# Minibinder variants against the mRNA interferase RelE/StbE

The target is the mRNA interferase RelE/StbE from Actinomycetes.

Target sequence: MPYAIEWTAPAVRELRKLDHQARRRVARAVTALALDPRPPGSRSLVGQPAGVMRLRVGDCRVVYQIEDDRVMVTVVRVAHRREVYRDL

Starting binder: MSYKERLREVLEEIVEEGRKNPVIGGGVARYIRAVLEAPDFDTPEQKADLVLDVLAHAVKVARRGGIEDYAEIYASLIKRVRERLR

This is the structural model for those sequences.
Amino acid sequence: MPYAIEWTAPAVRELRKLDHQARRRVARAVTALALDPRPPGSRSLVGQPAGVMRLRVGDCRVVYQIEDDRVMVTVVRVAHRREVYRDL
Amino acid sequence: MSYKERLREVLEEIVEEGRKNPVIGGGVARYIRAVLEAPDFDTPEQKADLVLDVLAHAVKVARRGGIEDYAEIYASLIKRVRERLR
């Protein structure tokens, strides 16, 4: 069963900061998480609650949370590599 | 009816259908809702491009996974959005 995909308002705001093609690449990568929430290149994010993951998408990083019991992925942060704040 | 209003209407229909159809609701309807509910998206044309692109990608992903029924549903949503925006 595919995972439901959610986006937080901060993640949408951060997505808007990217150029249009980066936004499309990120949305495509997030769509694929519905079938495989732990793809190659994803990593658990240290110092965060269980299920919080990081995925590289081109020059961007996507932080998301997996909730296997709810069959849900929530995108919480999106950042361009050169504009990443320290807590990503 | 303006382009913006037609886009809003068709996207709201799709989101509502996702409440009853997990094929729509399990992948893309939440992204579409996020696009609708985030007042900081810039233009209706950019919103339409984001939605059409993710649906096209969902078709490709579903076909790669061998889930043709899902792919057909997503392709029909693309057609609906495009027709509403003509």
């Amino acid at each position: 069963m595919p995972y439901a995909i959610e986006w937080t308002a901060p993640a949408v705001r951060e997505l808007r900061k990217l150029d249009h093609q980066a936004r499309r690449r990120v949305a495509r990568a997030v769509t694929a998480l519905a079938l495989d929430p732990r793809p190659p290149g994803s990593r658990s994010l240290v110092g965060q609650p269980a299920g919080v993951m990081r995925l590289r998408v081109g020059d961007c990083r996507v932080v998301y949370q997996i909730e296997d019991d709810r069959v849900m992925v929530t995108v919480v942060r999106v950042a361009h590599r050169r504009e990443v704040y320290r807590d990503l | 009816m303006s382009y913006k209003e037609r886009l809003r209407e068709v996207l709201e229909e799709i989101v509502e259908e996702g409440r009853k159809n997990p094929v729509i609701g399990g992948g893309v309807a939440r992204y579409i809702r996020a696009v609708l509910e985030a007042p900081d998206f810039d233009t209706p044309e950019q919103k339409a491009d984001l939605v059409l692109d993710v649906l096209a990608h969902a078709v490709k992903v579903a076909r790669r996974g061998g889930i043709e029924d899902y792919a057909e549903i997503y392709a029909s949503l693309i057609k609906r959005v495009r027709e509403r925006l003509r």

Every structure and binding outcome here is a computed prediction, and none comes from an experiment.

## The central helices

Trial 1. In the starting binder, the first incumbent, Ala34 grazes target Val12 and Ile73 has no lasting target contact. His57 rests on target Arg28 and Thr31 and hydrogen-bonds to that arginine's backbone. What do the mutations Ala34 to Ile, His57 to Arg and Ile73 to Thr do?

Result: The variant comes out behind in the prediction, with no reliable placement on the target. An arginine beside target Arg28 may be repelled, but the mutations' effects cannot be separated here.

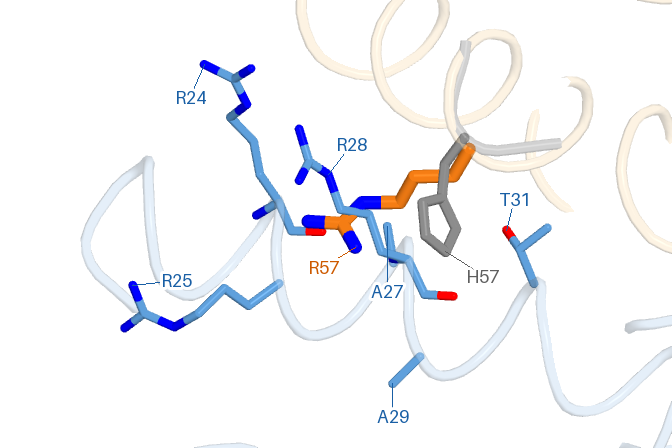
His57 to Arg, overlaid on the incumbent's pose, with the old side chain gray, the new one orange and target residues, including Arg28 and Thr31, blue. Dashes in these pictures mark polar contacts in a single prediction; the discussion ignores those that don't recur across predictions.

Trial 2. Binder Tyr31 lies against target Leu15 and Ala27, and binder His57 against target Arg28 and Thr31. How do Tyr31 to Gly and His57 to Ala fare?

Result: By the model, binding is less likely, and the pose is uncertain. Removing both rings probably strips away useful packing.

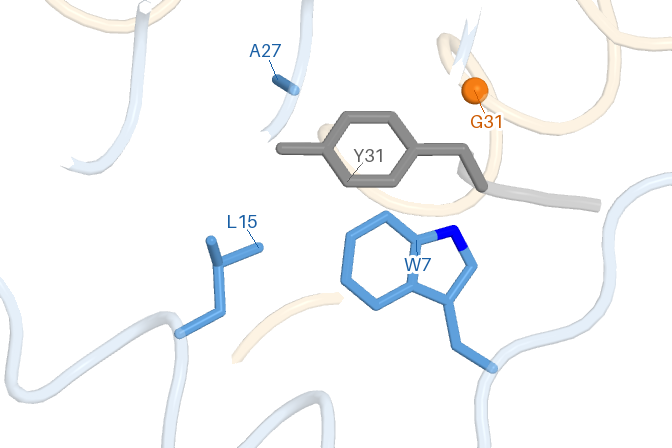
Tyr31 to Gly, near target Trp7, Leu15 and Ala27.

Trial 3. Binder Arg30 forms a salt bridge with target Glu6. What happens when Arg30 to Tyr joins His57 to Thr, at the contact with target Arg28 and Thr31?

Result: This pair falls behind in the prediction and cannot be placed with confidence. Tyrosine cannot keep the charge pair and threonine has less reach than histidine, so either could contribute.

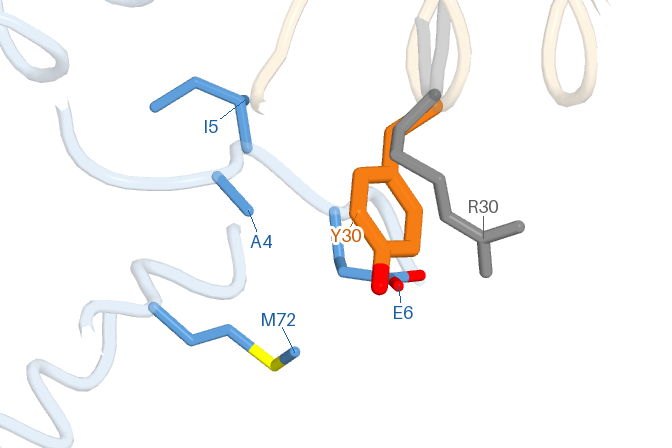
Arg30 to Tyr, overlaid on the incumbent's pose near target Ile5 and Glu6.

Trial 4. Binder Gln46 and Asp49 touch target His20, the aspartate with a hydrogen bond, while binder Val54 meets target Ala27. What follows from Gln46 to Met, Asp49 to Gly and Val54 to Ser?

Result: The model rates the variant less likely to bind and settles on no pose. Glycine may loosen helix 3, and serine gives up a nonpolar surface.

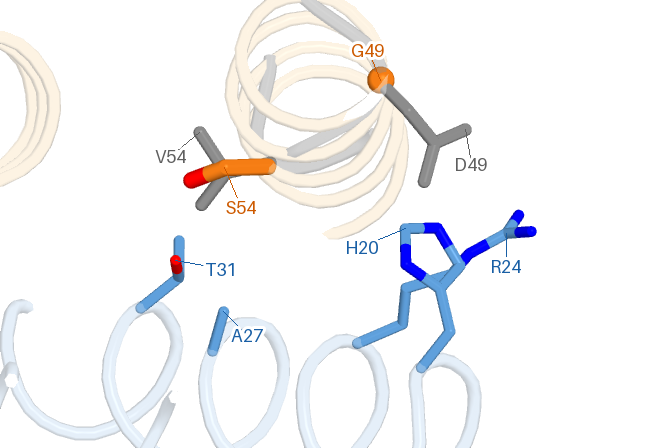
Asp49 to Gly and Val54 to Ser, overlaid on the incumbent's pose near target His20, Arg24, Ala27 and Thr31.

Trial 5. Binder Ala34, in helix 2, only just reaches target Val12. What does Ala34 to Ile do alone?

Result: It comes out far ahead in the prediction and becomes the incumbent. Ile34 nestles against target Trp7 and Val12, probably filling a hydrophobic space that alanine leaves open. Binder Gly26 gains a backbone-to-backbone hydrogen bond with target Ile5, though binder His57 loses some contacts. The setback in trial 1 therefore seems to stem from the accompanying mutations.

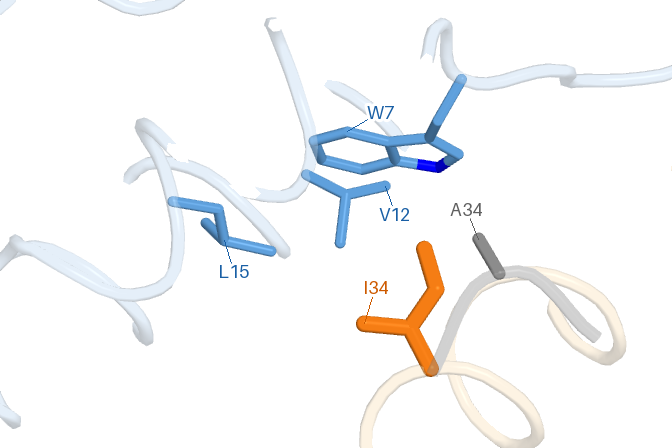
Ala34 to Ile, near target Trp7, Val12 and Leu15.

Trial 6. Binder Gly27 skims target Tyr3, Thr31 and Ala34, binder Leu50 rests on target His20 and Arg24, and binder Ala58 brushes target Thr31. How do Gly27 to Tyr, Leu50 to Ile and Ala58 to Leu compare?

Result: Binding becomes far less likely by the model, with no dependable pose. One plausible cause is a bulky tyrosine where glycine allows a close approach.

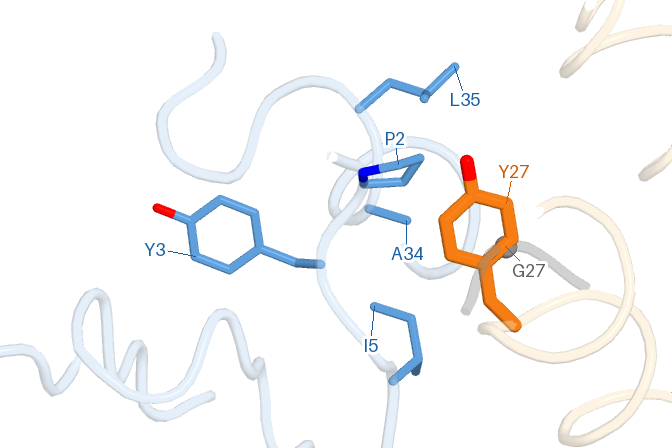
Gly27 to Tyr, near target Tyr3, Ile5 and Ala34.

Trial 7. In helix 3, binder Leu50 touches target His20 and Arg24, while binder Gly65 has no steady partner. What about Leu50 to Ser with Gly65 to Lys?

Result: The pair moves ahead in the prediction, and both mutations join the incumbent. Ser50 still touches target Arg24, and Lys65 reaches target Leu35 and Asp36. Lysine's long, positively tipped chain plausibly suits that nonpolar and acidic pair, although neither mutation is tested alone.

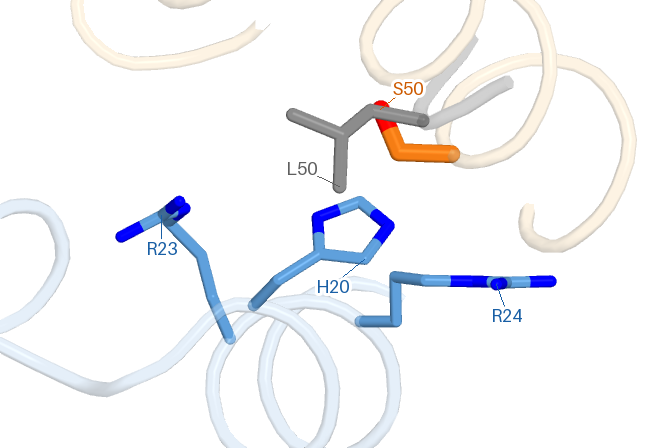
Leu50 to Ser, near target His20, Arg23 and Arg24.

## The connecting loop and its flanking helices

Trial 8. The binder's loop residue Asp42 forms a salt bridge with target Arg23. Binder Glu37 and Ala62 lightly touch target Arg16 and Leu35, respectively. What comes of Glu37 to Arg, Asp42 to Thr and Ala62 to Ile?

Result: The prediction puts this variant far behind. Arg37 has no stable contact, Thr42 meets target His20, and Ile62 leans on target Leu35. Binder Ile34 loses its contacts with target Trp7 and Arg16, suggesting that the hydrophobic fit is disturbed.

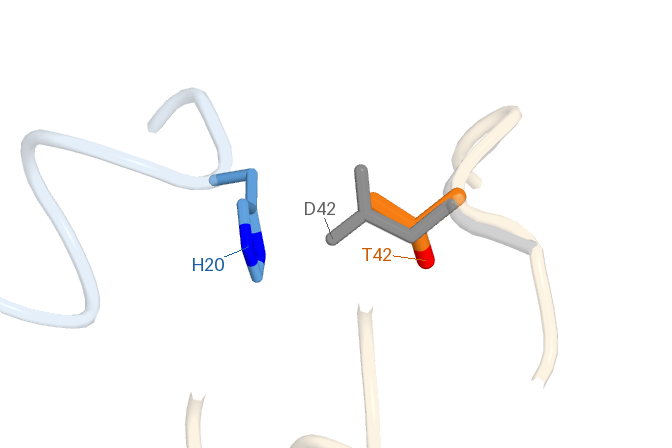
Asp42 to Thr near target His20, with the incumbent overlaid on the variant's pose.

Trial 9. Binder Asp42 pairs with the charge of target Arg23. What does Asp42 to Tyr do by itself?

Result: The variant is about as likely to bind, by the model, and the incumbent stays. Tyr42 lies along target Arg23 and hydrogen-bonds to it, apparently making up for the salt bridge.

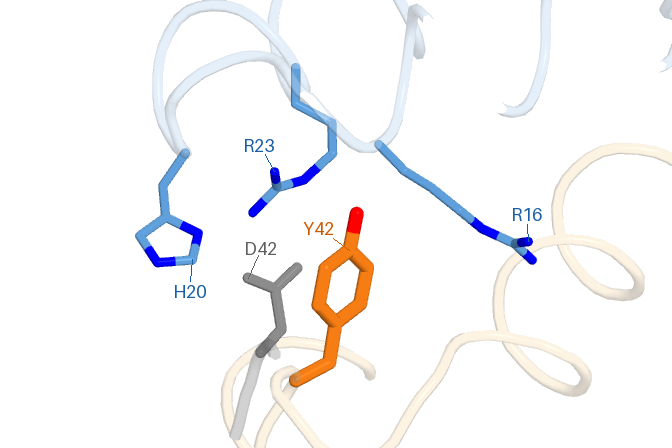
Asp42 to Tyr, near target Arg16, His20 and Arg23.

Trial 10. Binder Tyr31 covers target Ala27, and binder Asp42 pairs with target Arg23. How do Tyr31 to Lys and Asp42 to Trp fare?

Result: They land far behind in the prediction, without a trustworthy pose. Since position 42 tolerates tyrosine, suspicion falls on placing lysine against a nonpolar spot, though tryptophan's bulk may also matter.

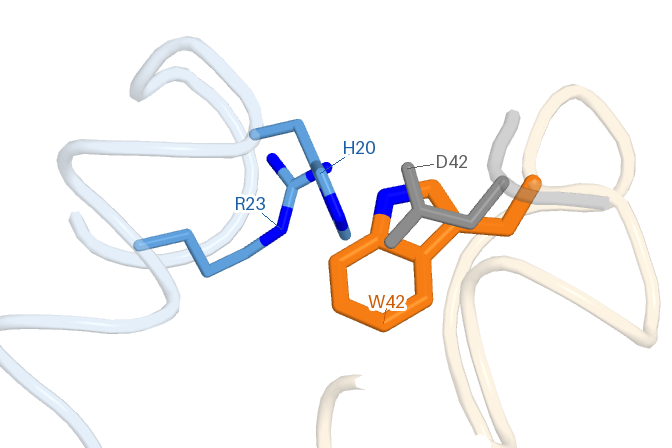
Asp42 to Trp, overlaid on the incumbent's pose near target His20 and Arg23.

Trial 11. Binder Lys20, in helix 1, has no lasting target contact, and binder Asp49 now only grazes target Arg24. What follows from Lys20 to Glu and Asp49 to Glu?

Result: The prediction is about level, so neither is kept. Glu20 remains unengaged, while the longer Glu49 forms a salt bridge with target Arg24. That added charge pair brings no evident advantage.

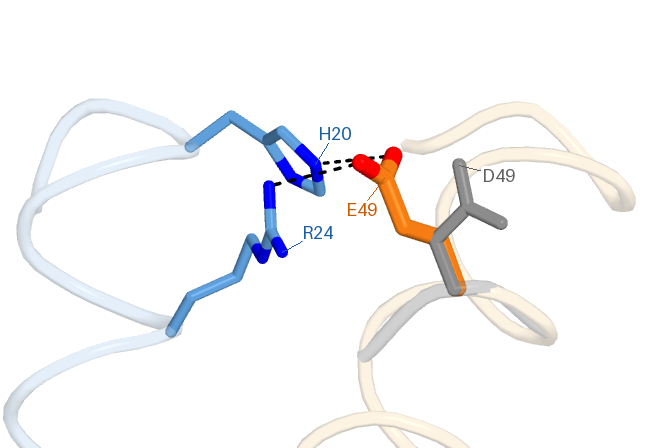
Asp49 to Glu, near target His20 and Arg24.

Trial 12. Binder Gly27 skims target Tyr3, Ile5, Thr31 and Ala34, binder Asp49 grazes target Arg24, and binder Arg64 has no steady partner. What do Gly27 to His, Asp49 to Ser and Arg64 to Lys do?

Result: By the model, this variant is far less likely to bind. His27 presses on target Pro2, Ile5, Thr31 and Ala34, while contacts at the other mutated positions are unchanged. Binder Pro22 loses its packing with target Pro2, as does binder Lys65 with target Asp36, so the ring may wedge the surfaces apart.

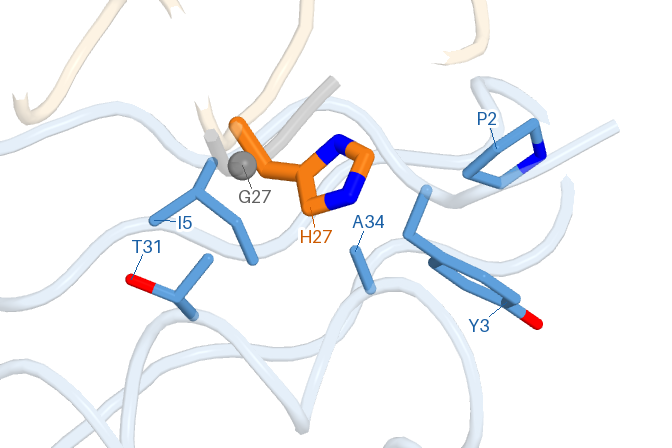
Gly27 to His, near target Pro2, Ile5, Thr31 and Ala34.

Trial 13. With binder Tyr31 on target Ala27 and binder Asp42 bridging to target Arg23, what is the effect of Tyr31 to Gly and Asp42 to Ser?

Result: The design drops far behind in the prediction. Gly31 scarcely reaches target Thr31, Ser42 only brushes target His20, and binder Ile34 loses target Val12. The tyrosine may help seat the neighboring hydrophobic patch, consistent with trials 2 and 10, though it is never mutated alone.

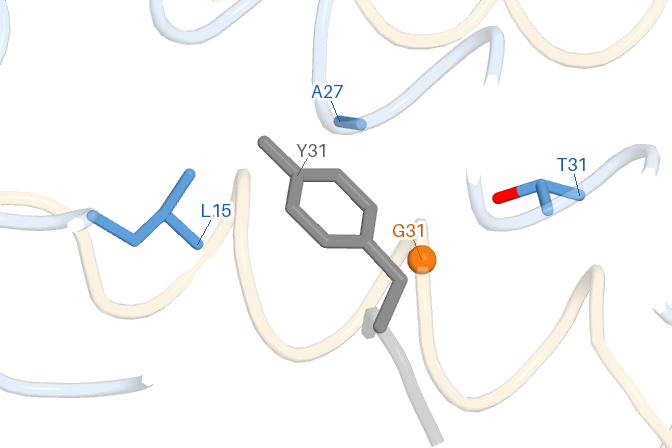
Tyr31 to Gly, near target Leu15, Ala27 and Thr31.

Trial 14. Binder Arg30 forms a salt bridge with target Glu6 and lies on target Trp7, while binder Arg64 is unengaged. How do Arg30 to Ser and Arg64 to Lys compare?

Result: Predicted binding hardly changes, and the incumbent remains. Lys64 finds no partner, but Ser30 hydrogen-bonds to the backbone of target Ile5, perhaps offsetting the arginine's lost contacts.

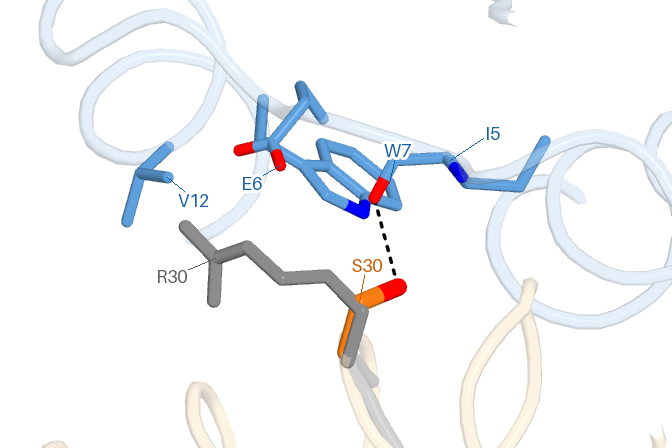
Arg30 to Ser, near target Ile5, Glu6 and Trp7.

## Helix 3 and its surroundings

Trial 15. Binder Asp42 pairs with target Arg23, binder Ala58 just reaches target Leu35, and binder Arg64 lacks a steady contact. What about Asp42 to Met, Ala58 to Met and Arg64 to Lys?

Result: The model finds this variant more likely to bind, and it becomes the incumbent. Met42 lies along target Arg23, Met58 spreads over target Thr31, Ala32 and Leu35, and Lys64 stays unengaged. Flexible nonpolar bulk at position 58 is a plausible but unisolated cause, as binder Phe41 and Asp49 also gain contacts.

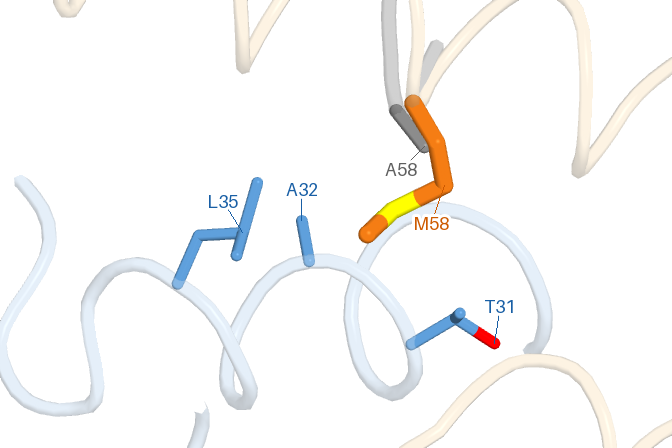
Ala58 to Met, near target Thr31, Ala32 and Leu35.

Trial 16. Binder Val54 sits against target Ala27, Arg28 and Thr31, and binder His57 against the same arginine. What happens with Val54 to Tyr and His57 to Tyr?

Result: The pair comes out far behind in the prediction, and its placement is unresolved. Tyrosine may be too large for the space valine occupies.

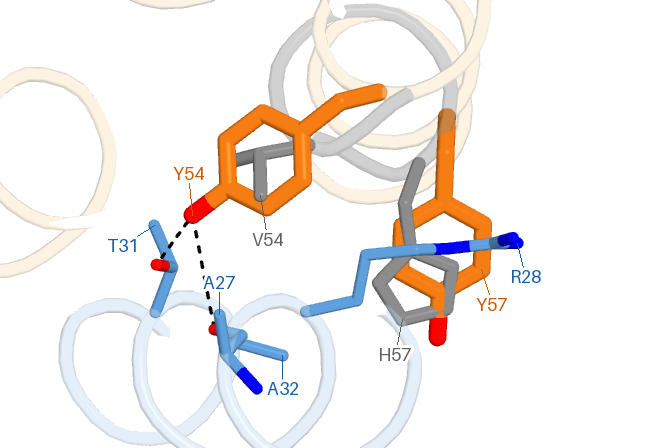
Val54 to Tyr and His57 to Tyr, near target Ala27, Arg28, Thr31 and Ala32.

Trial 17. Binder Pro22 touches target Met1, and binder Asp53 forms salt bridges with target Arg24 and Arg28. Binder Lys65 lies on target Leu35 and pairs with target Asp36. How do Pro22 to Val, Asp53 to Gln and Lys65 to Val fare?

Result: Binding is far less likely by the model, which offers no convincing pose. Losing complementary charges at separate points along helix 3 is a reasonable explanation, though the proline may matter too.

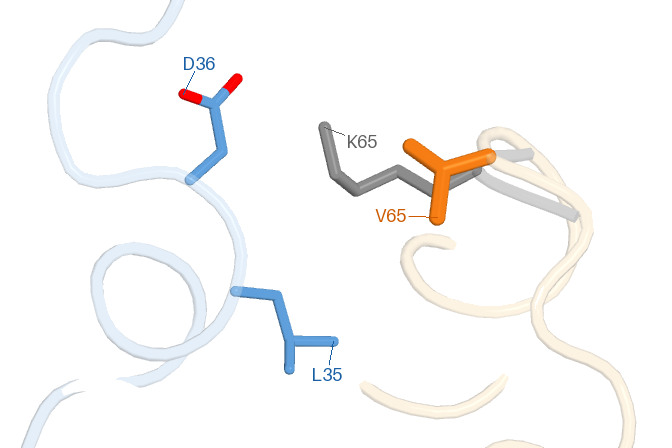
Lys65 to Val, overlaid on the incumbent's pose near target Leu35 and Asp36.

Trial 18. Binder Ala38 and Ser50 graze target Arg16 and Arg24, respectively, and binder Gln46 rests on target His20. What do Ala38 to Ile, Gln46 to Phe and Ser50 to Gln do?

Result: They roughly tie with the incumbent in the prediction and are not carried forward. Phe46 keeps the contact with target His20, while Ile38 and Gln50 touch only lightly. Binder Phe41 and Met42 lose their packing on target Arg23, suggesting that this edge is forgiving.

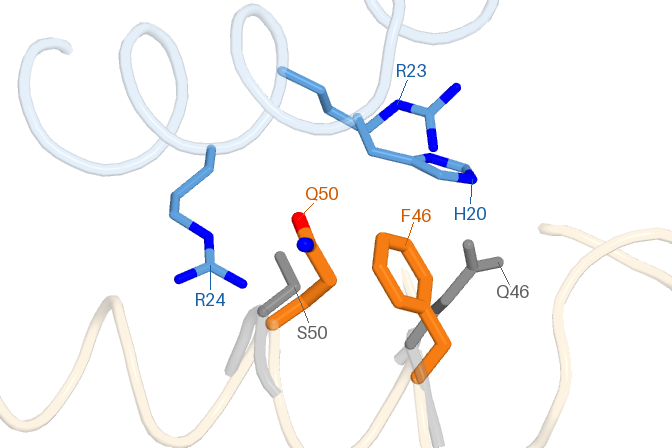
Gln46 to Phe and Ser50 to Gln, near target His20, Arg23 and Arg24.

Trial 19. Binder Tyr31 covers target Ala27, binder Asp53 pairs with target Arg24 and Arg28, and binder Tyr74 brushes target Leu35. What follows from Tyr31 to Thr, Asp53 to Glu and Tyr74 to Met?

Result: The prediction leaves the variant far behind. Binder Thr31 hydrogen-bonds to target Thr31, Glu53 keeps the salt bridges, and Met74 has no stable contact. Binder Ile34 loses target Leu15, again suggesting that the missing ring at position 31 unsettles nearby packing.

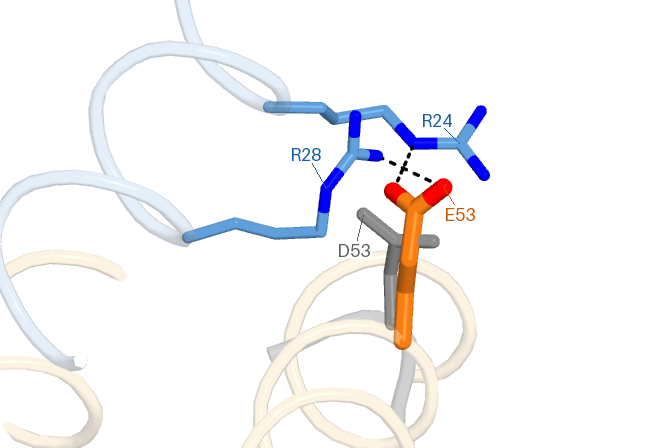
Asp53 to Glu, near target Arg24 and Arg28.

## The whole interface

The best design is the incumbent from trial 15, far ahead of the start in the prediction and with a confidently modelled interface. It carries Ala34 to Ile, Asp42 to Met, Leu50 to Ser, Ala58 to Met, Arg64 to Lys and Gly65 to Lys.

Final binder: MSYKERLREVLEEIVEEGRKNPVIGGGVARYIRIVLEAPDFMTPEQKADSVLDVLAHMVKVARKKGIEDYAEIYASLIKRVRERLR

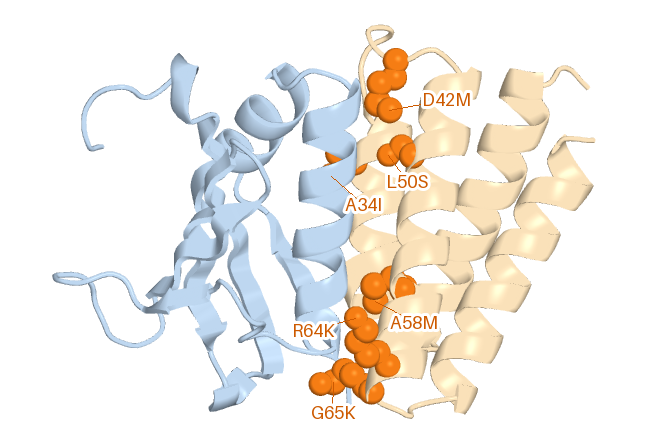
The final complex, with the target pale blue, the binder pale orange and side chains that differ from the start as orange spheres.

The predictions favor a hydrophobic center, most clearly binder Ile34 against target Trp7, Val12 and Leu15, the only gain traced to a single mutation. Combined mutations suggest keeping aromatic Tyr31 on target Ala27, compact Val54 beside it, His57 on target Arg28, and flexible Met58 across target Thr31, Ala32 and Leu35.

Around that center, they favor complementary charges: an acid at binder position 53 for target Arg24 and Arg28, and lysine at 65 for target Asp36. Binder positions 30, 42, 46 and 49 each accept an alternative that keeps some target contact.

The changes to avoid, each seen only alongside other mutations, are bulky rings at binder positions 27 and 54, loss of the tyrosine at 31, replacement of His57, and removal of the charges at 53 and 65.